Student: How does a binder grip a site that combines an exposed strand edge, a greasy patch and a rim of charges? The target is the acetolactate synthase 2 small subunit from Chitinimonas, or one domain of it.

Target: MPKQLNLSVDNNSDALERVLRVVRHRGFAVRRFEALLPQGEGCMDVVIEVESGRSLFSLVAQLAKLVEVRSLAMRGEGVRVLL

Starting minibinder: MLKKEKEFVEELEKESGIGTEVKSTETKLKIIGGSDENTFEIEPDDKNRLTFDVSKDDEESFKYLLLVVRIFVKIVNQ

Structure prediction before any mutation:
């Protein structure tokens, strides 16, 4: 099962860039990126599919520290919601 | 092609040097671009959706992803 992160992120490019840089810095290869910004929304729905032999837990812990990340959930290693 | 989509394509090609194609379907426009290693698709409808597929994990591919994301957010927030 592919490893997947579901995020709600502030609607700005700096927030998305910061998320993606953390993912790459922690040793995760991005395989797919999806962003959805329904008109009139202040946050983006983001899906990032990653490849790595590492557990997602350490990556999630780092991403949860970002102020711009409003919500975060994992798929592929068991579903868990961290706020 | 709508003016907003044309501006996105022109800006991306200018900054990246990589060609971008616009394809139409019966009901919506799609902007599709990239290379053998990186492909993206943007649906500039009322949901403003970006998908980006990466087959090679290198710095150039990552920089291209960041550029596409930056321009996407800029265009949809105009």
């Amino acid at each position: 099962m592919p490893k997947q992160l579901n995020l709600s992120v502030d609607n700005n490019s700096d927030a998305l860039e910061r998320v993606l840089r953390v993912v790459r810095h922690r040793g995760f290869a991005v395989r797919r990126f999806e962003a959805l910004l329904p008109q009139g929304e202040g946050c983006m729905d983001v899906v990032i599919e990653v490849e790595s032999g590492r557990s997602l837990f350490s990556l999630v812990a780092q991403l949860a520290k970002l102020v711009e990340v409003r919500s975060l959930a994992m798929r592929g290693e068991g579903v868990r919601v961290l706020l | 092609m709508l003016k907003k989509e044309k501006e996105f394509v022109e800006e991306l090609e200018k900054e990246s040097g990589i060609g971008t194609e616009v394809k139409s379907t019966e009901t919506k426009l799609k902007i599709i671009g990239g290379s053998d290693e990186n492909t993206f698709e943007i649906e500039p409808d009322d949901k403003n959706r970006l998908t980006f597929d990466v087959s090679k994990d290198d710095e150039e591919s990552f920089k291209y992803l960041l550029l596409v994301v930056r321009i996407f957010v800029k265009i949809v927030n105009q």

Tutor: The binder's fourth strand pairs with target R31 to L37, while its second helix covers target L16, L20 and F33. All structures and binding effects here are computed predictions, not laboratory measurements. Each mutant builds on and is compared with the incumbent, the best design so far.

Student: What does D46H+T51H+V54D do?

Tutor: It is expected to hurt. Binder H51 adds a hydrogen bond to target E34, but D54 loses valine's packing against target R31, keeping only the backbone bond. Aspartate's poor fit in strands may contribute.

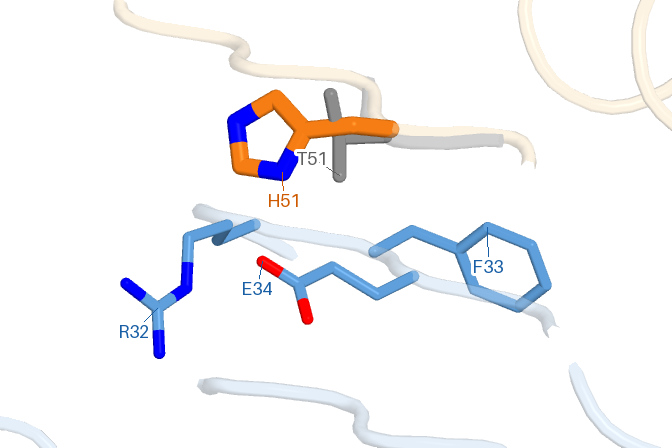
T51H beside target R32, F33 and E34, with the old side chain gray, the new orange and the target blue. The close-ups each come from a single predicted structure, whose polar contacts are dashed; some don't hold up in repeat predictions, and the text doesn't count them.

Student: And D46I+K56W+L65W?

Tutor: The predicted effect is negative. Binder W56 reaches target L20 and V30, but W65 gives up leucine's contacts with target L20 and F33, and a backbone bond to target R31 disappears. The bulky rings may displace the binder.

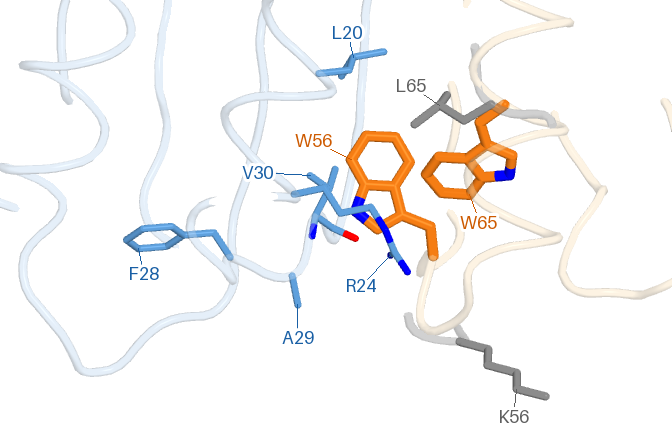
K56W+L65W near target L20 and V30, with the old binder laid onto the new pose.

Student: How about D46S+F62W?

Tutor: It is predicted to be tolerated, leaving the incumbent in place. Binder S46 gains a backbone bond to target Q39, while W62 keeps target R21 and R24 but loses L20. Gains and losses may cancel.

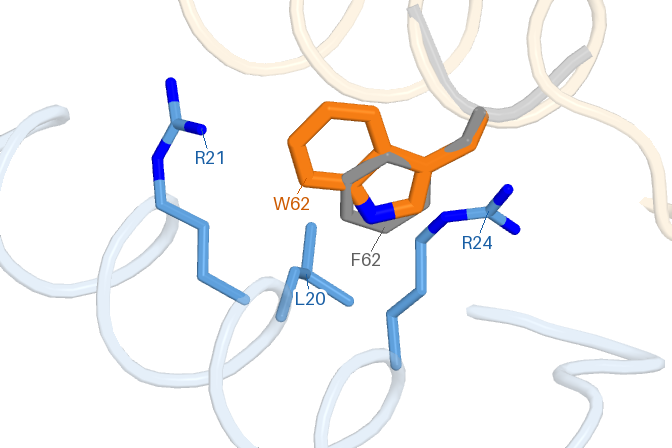
F62W beside target L20, R21 and R24.

Student: What about T51I+S55A?

Tutor: This is predicted to be advantageous and becomes the incumbent. Binder I51 rests against target E34 as threonine did, and position 55 still only grazes target R31. Elsewhere, packing on target V30 and L37 grows, though hydrogen bonds to L37 are lost. Isoleucine may steady the strand.

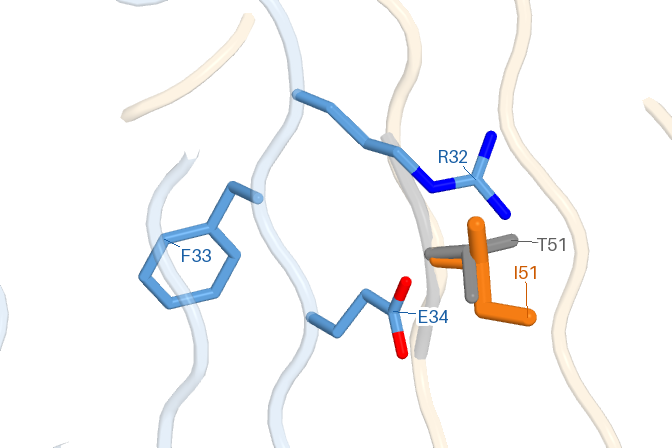
T51I beside target R32, F33 and E34.

Student: And L65I+V76E?

Tutor: That pair is expected to hurt. Binder L65 sat against target L20 and F33, whereas isoleucine, branching nearer the backbone, merely brushes L20. Binder E76 still meets target L37, probably an awkward neighbour for a charge.

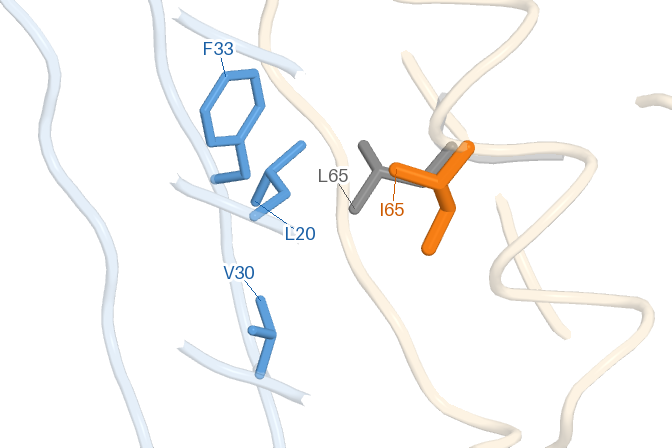
L65I beside target L20, V30 and F33.

Student: What happens with R49L+F52M+L65A?

Tutor: It is predicted to be damaging. Binder L49 and M52 gain packing on target L36 and F33 respectively, but A65 loses target L20 and hardly reaches F33, perhaps leaving a hollow.

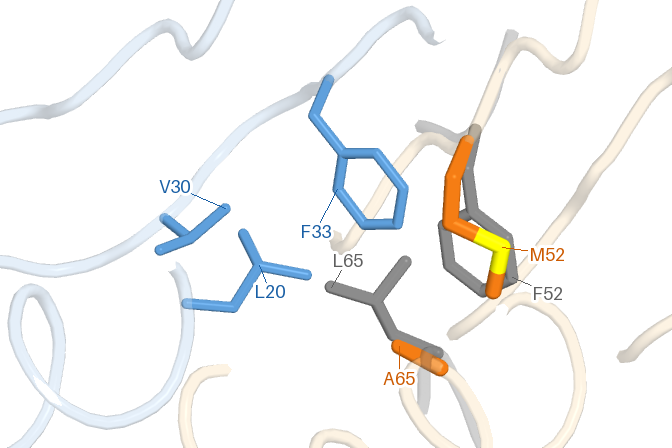
F52M+L65A beside target L20, V30 and F33.

Student: And L50F+F52S?

Tutor: The predicted effect is strongly negative. Both positions keep their backbone bonds, but binder L65 loses target F33. Contacts alone hardly explain so large a drop; shifting the aromatic ring may disturb the binder's core.

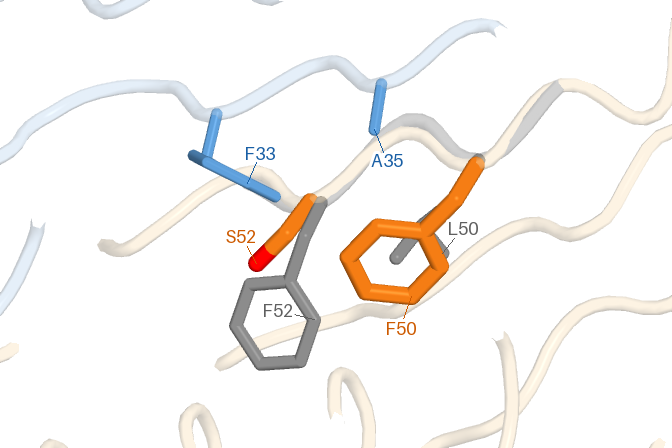
L50F+F52S beside target F33 and A35.

Student: How does F52D+L66N+V69M fare?

Tutor: It is expected to hurt badly, and no reliable bound arrangement emerges. Binder L66 covered target E17 and L20, and V69 met target L16 and F33. Polar substitutions at 52 and 66 plausibly undermine hydrophobic packing.

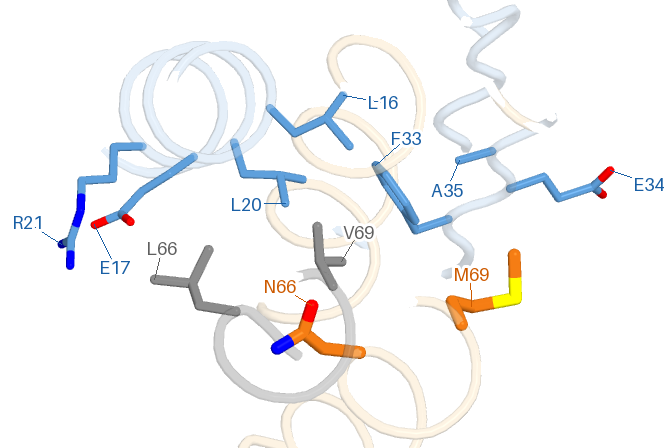
V69M+L66N laid onto the earlier pose, near target L16, E17, L20 and F33.

Student: And D53Y+D57Q+F62Q?

Tutor: This is predicted to be severely damaging, again without a trustworthy placement. It removes the acids paired with target R32 and R24, plus the ring covering target L20, R21 and R24. Any of these losses could matter.

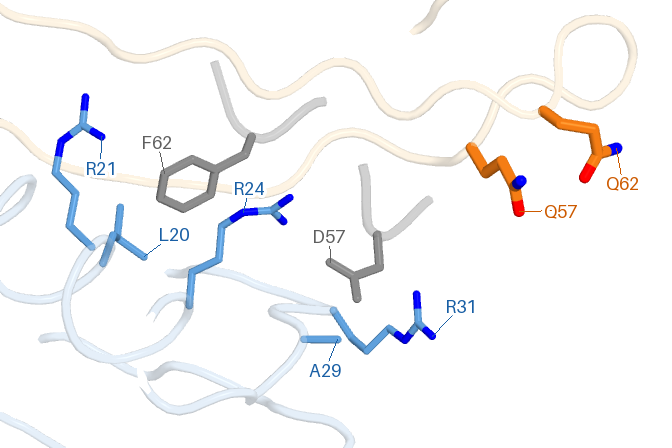
F62Q+D57Q laid onto the earlier pose, near target L20, R21 and R24.

Student: What about L50F+V73L?

Tutor: The predicted effect is negative. Binder F50 keeps leucine's contacts, while L73 trades target N12 for M44. Larger side chains may crowd the interface.

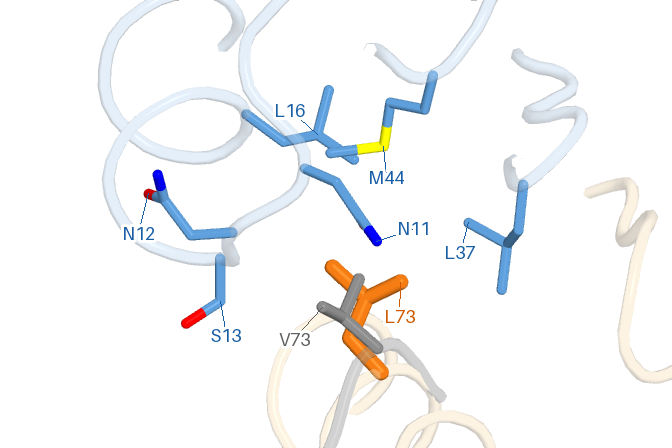
V73L beside target N12, S13, L37 and M44.

Student: And G19P+P44L+D53E+V54A?

Tutor: It is expected to help, and takes over as incumbent. Binder E53 keeps the salt bridge to target R32 and adds packing, plausibly through its extra length. Binder A54 loses valine's packing and its backbone bond to target R31, while P19 and L44 make no lasting target contact. No substitution earns the credit alone.

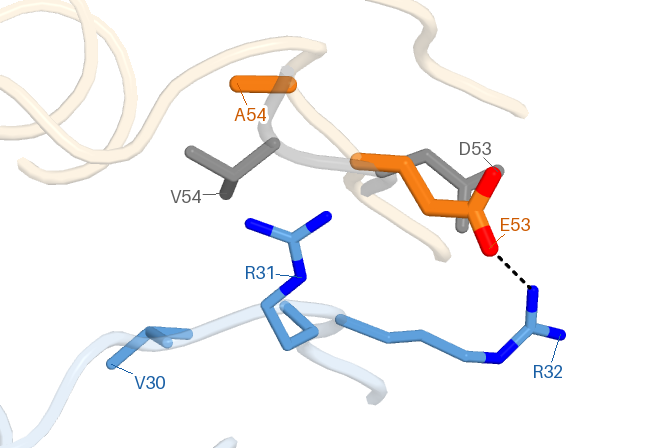
D53E+V54A beside target V30, R31 and R32.

Student: What comes of R49Y+E53D+F62L?

Tutor: The predicted effect is neutral, so the incumbent stays. Binder Y49 replaces a salt bridge to target E34 with a hydrogen bond and packing, perhaps offsetting L62's looser contact with the target helix. Binder D53 still pairs with target R32.

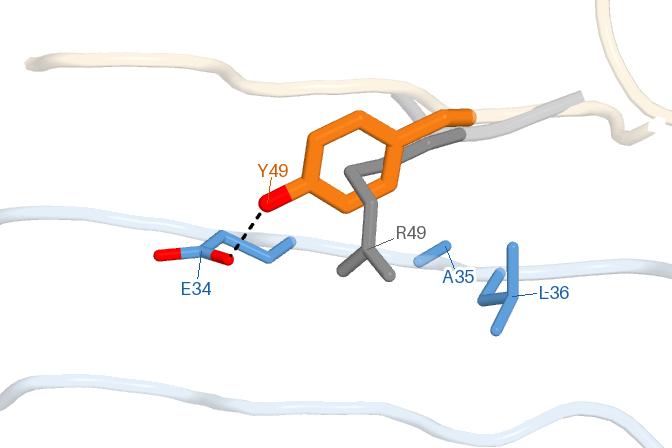
R49Y beside target E34, A35 and L36.

Student: And E15R+D57E+R70Y?

Tutor: The predicted effect is positive, making this the incumbent. Binder E57 gives up aspartate's salt bridge to target R24 and lies along target A29, V30 and R31. Binder Y70 only skims target S13, R15 has no stable target contact, and V69 gains target L20. Broader packing may explain the gain.

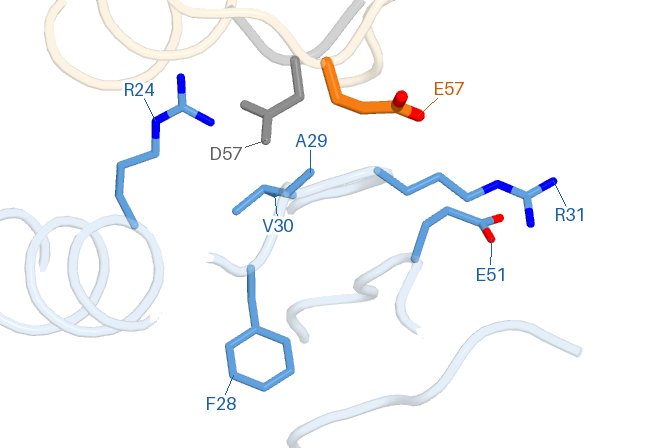
D57E beside target R24, A29, V30 and R31.

Student: How about F62Q+L66F+V69M?

Tutor: It is predicted to be damaging. Binder Q62 shifts to target A29 and V30, and binder positions 62, 65, 66 and 69 all lose target L20. Uncovering that leucine is a likely cost.

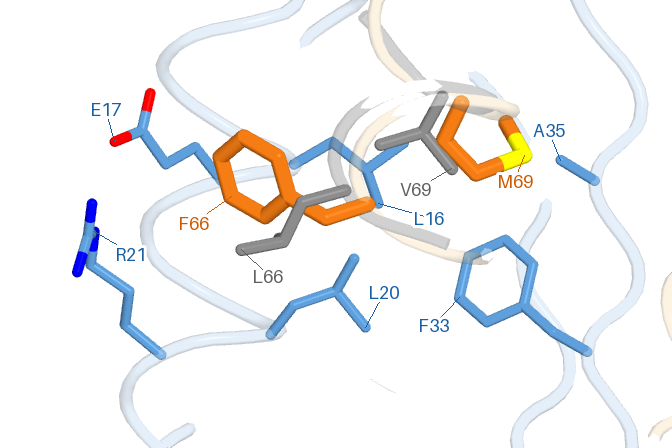
V69M+L66F beside target L16, E17, L20 and F33.

Student: And I51T+E53D+A54V+Y70R?

Tutor: Restoring these starting residues is expected to hurt. Binder V54 regains its backbone bond to target R31, and R70 pairs with target E17 but sits near the like charge of target R21. That repulsion, with lost packing on target R21, R32 and L37, may outweigh the gains.

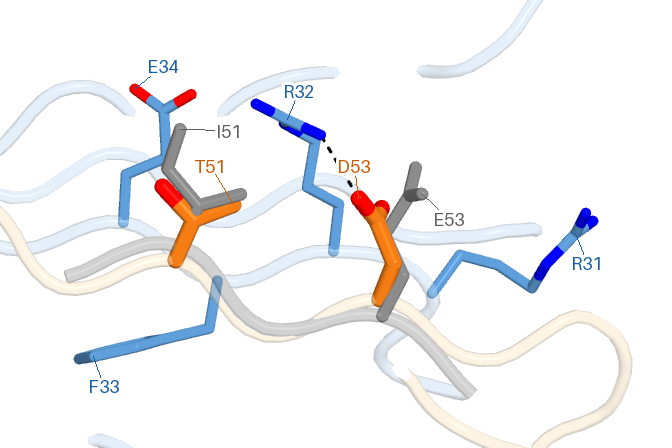
I51T+E53D beside target R32 and E34.

Student: What does L50M+V69F do?

Tutor: Its predicted effect is negative. Binder M50 preserves leucine's contacts, while F69 reaches target A35 and M44 but leaves L20. Compact valine seems to fit this space better.

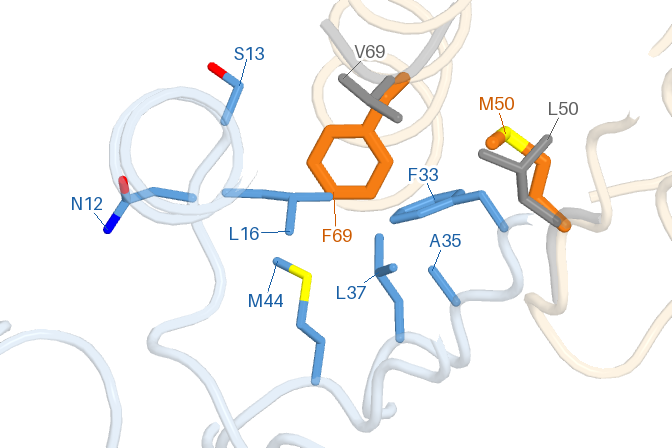
V69F+L50M beside target L16, F33, A35 and M44.

Student: And E53K+F72Y+V73E+N77S?

Tutor: This mutant is predicted to be damaging. Binder Y72 and E73 gain hydrogen bonds to the target backbone, but S77 loses asparagine's bond to target N11. Binder K53 puts a positive charge beside target R32, probably turning attraction into repulsion.

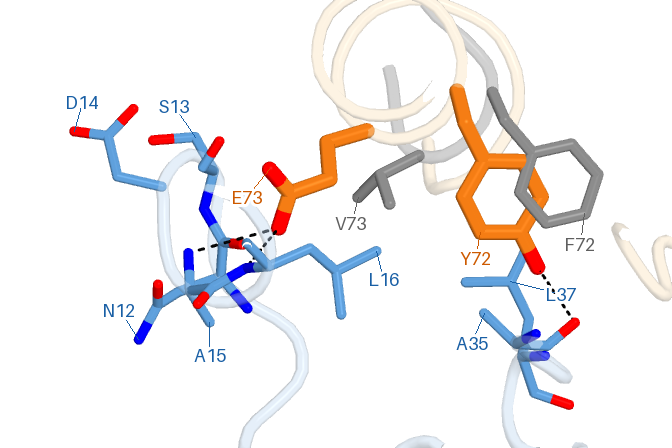
V73E+F72Y beside target A15, L16, A35 and L37.

Student: What about L50V+F62W?

Tutor: It is expected to hurt. Binder V50 touches target A35 instead of F33, and W62 again loses target L20. Since F62W appeared in a tolerated mutant, suspicion falls on the shorter valine, though the backgrounds differ.

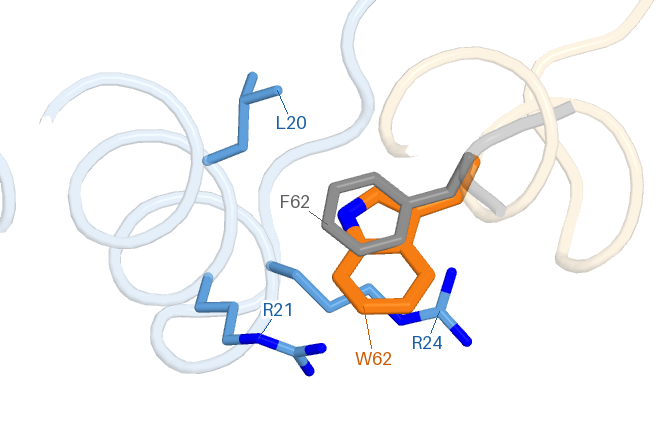
F62W beside target L20, R21 and R24.

Student: Which design comes out best?

Tutor: The one carrying E15R+G19P+P44L+T51I+D53E+V54A+S55A+D57E+R70Y. Its interface is confidently modelled, and its predicted binding is far better than the start's.

Final design: MLKKEKEFVEELEKRSGIPTEVKSTETKLKIIGGSDENTFEIELDDKNRLIFEAAKEDEESFKYLLLVVYIFVKIVNQ

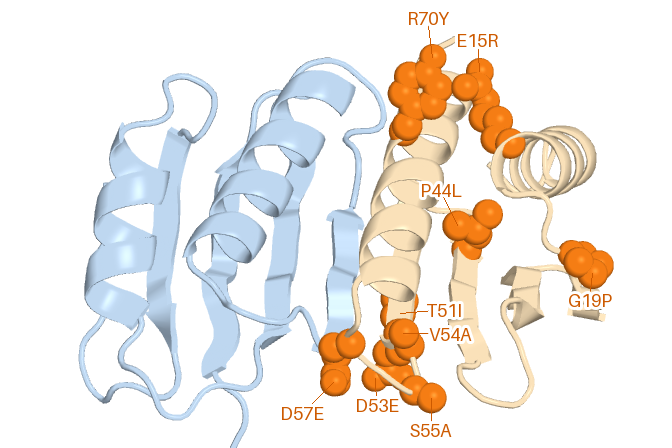
The final complex, with the target pale blue, the binder pale orange and substituted side chains as orange spheres.

Student: So what does this target want from a binder?

Tutor: The predictions favor a paired strand, with binder N48, L50 and F52 bonding to the backbone of target L37, A35 and F33. Beside it, binder L50, F62, L65, L66 and V69 form a close-fitting hydrophobic cover for target L16, L20 and F33, while binder F72, V73 and V76 surround target L37. At the rim, they favor an acid at binder 53 facing target R32, binder I51 against target E34, and binder E57 along the target loop.

Binder positions 49 and 62 allow some variety, although glutamine at 62 appears only in losing mutants. Because substitutions came in groups, these preferences are inferences. The predictions argue against reshaping binder L50 or L65, enlarging V69, putting polar side chains at 52 or on the hydrophobic helix face, and placing a positive charge opposite target R32.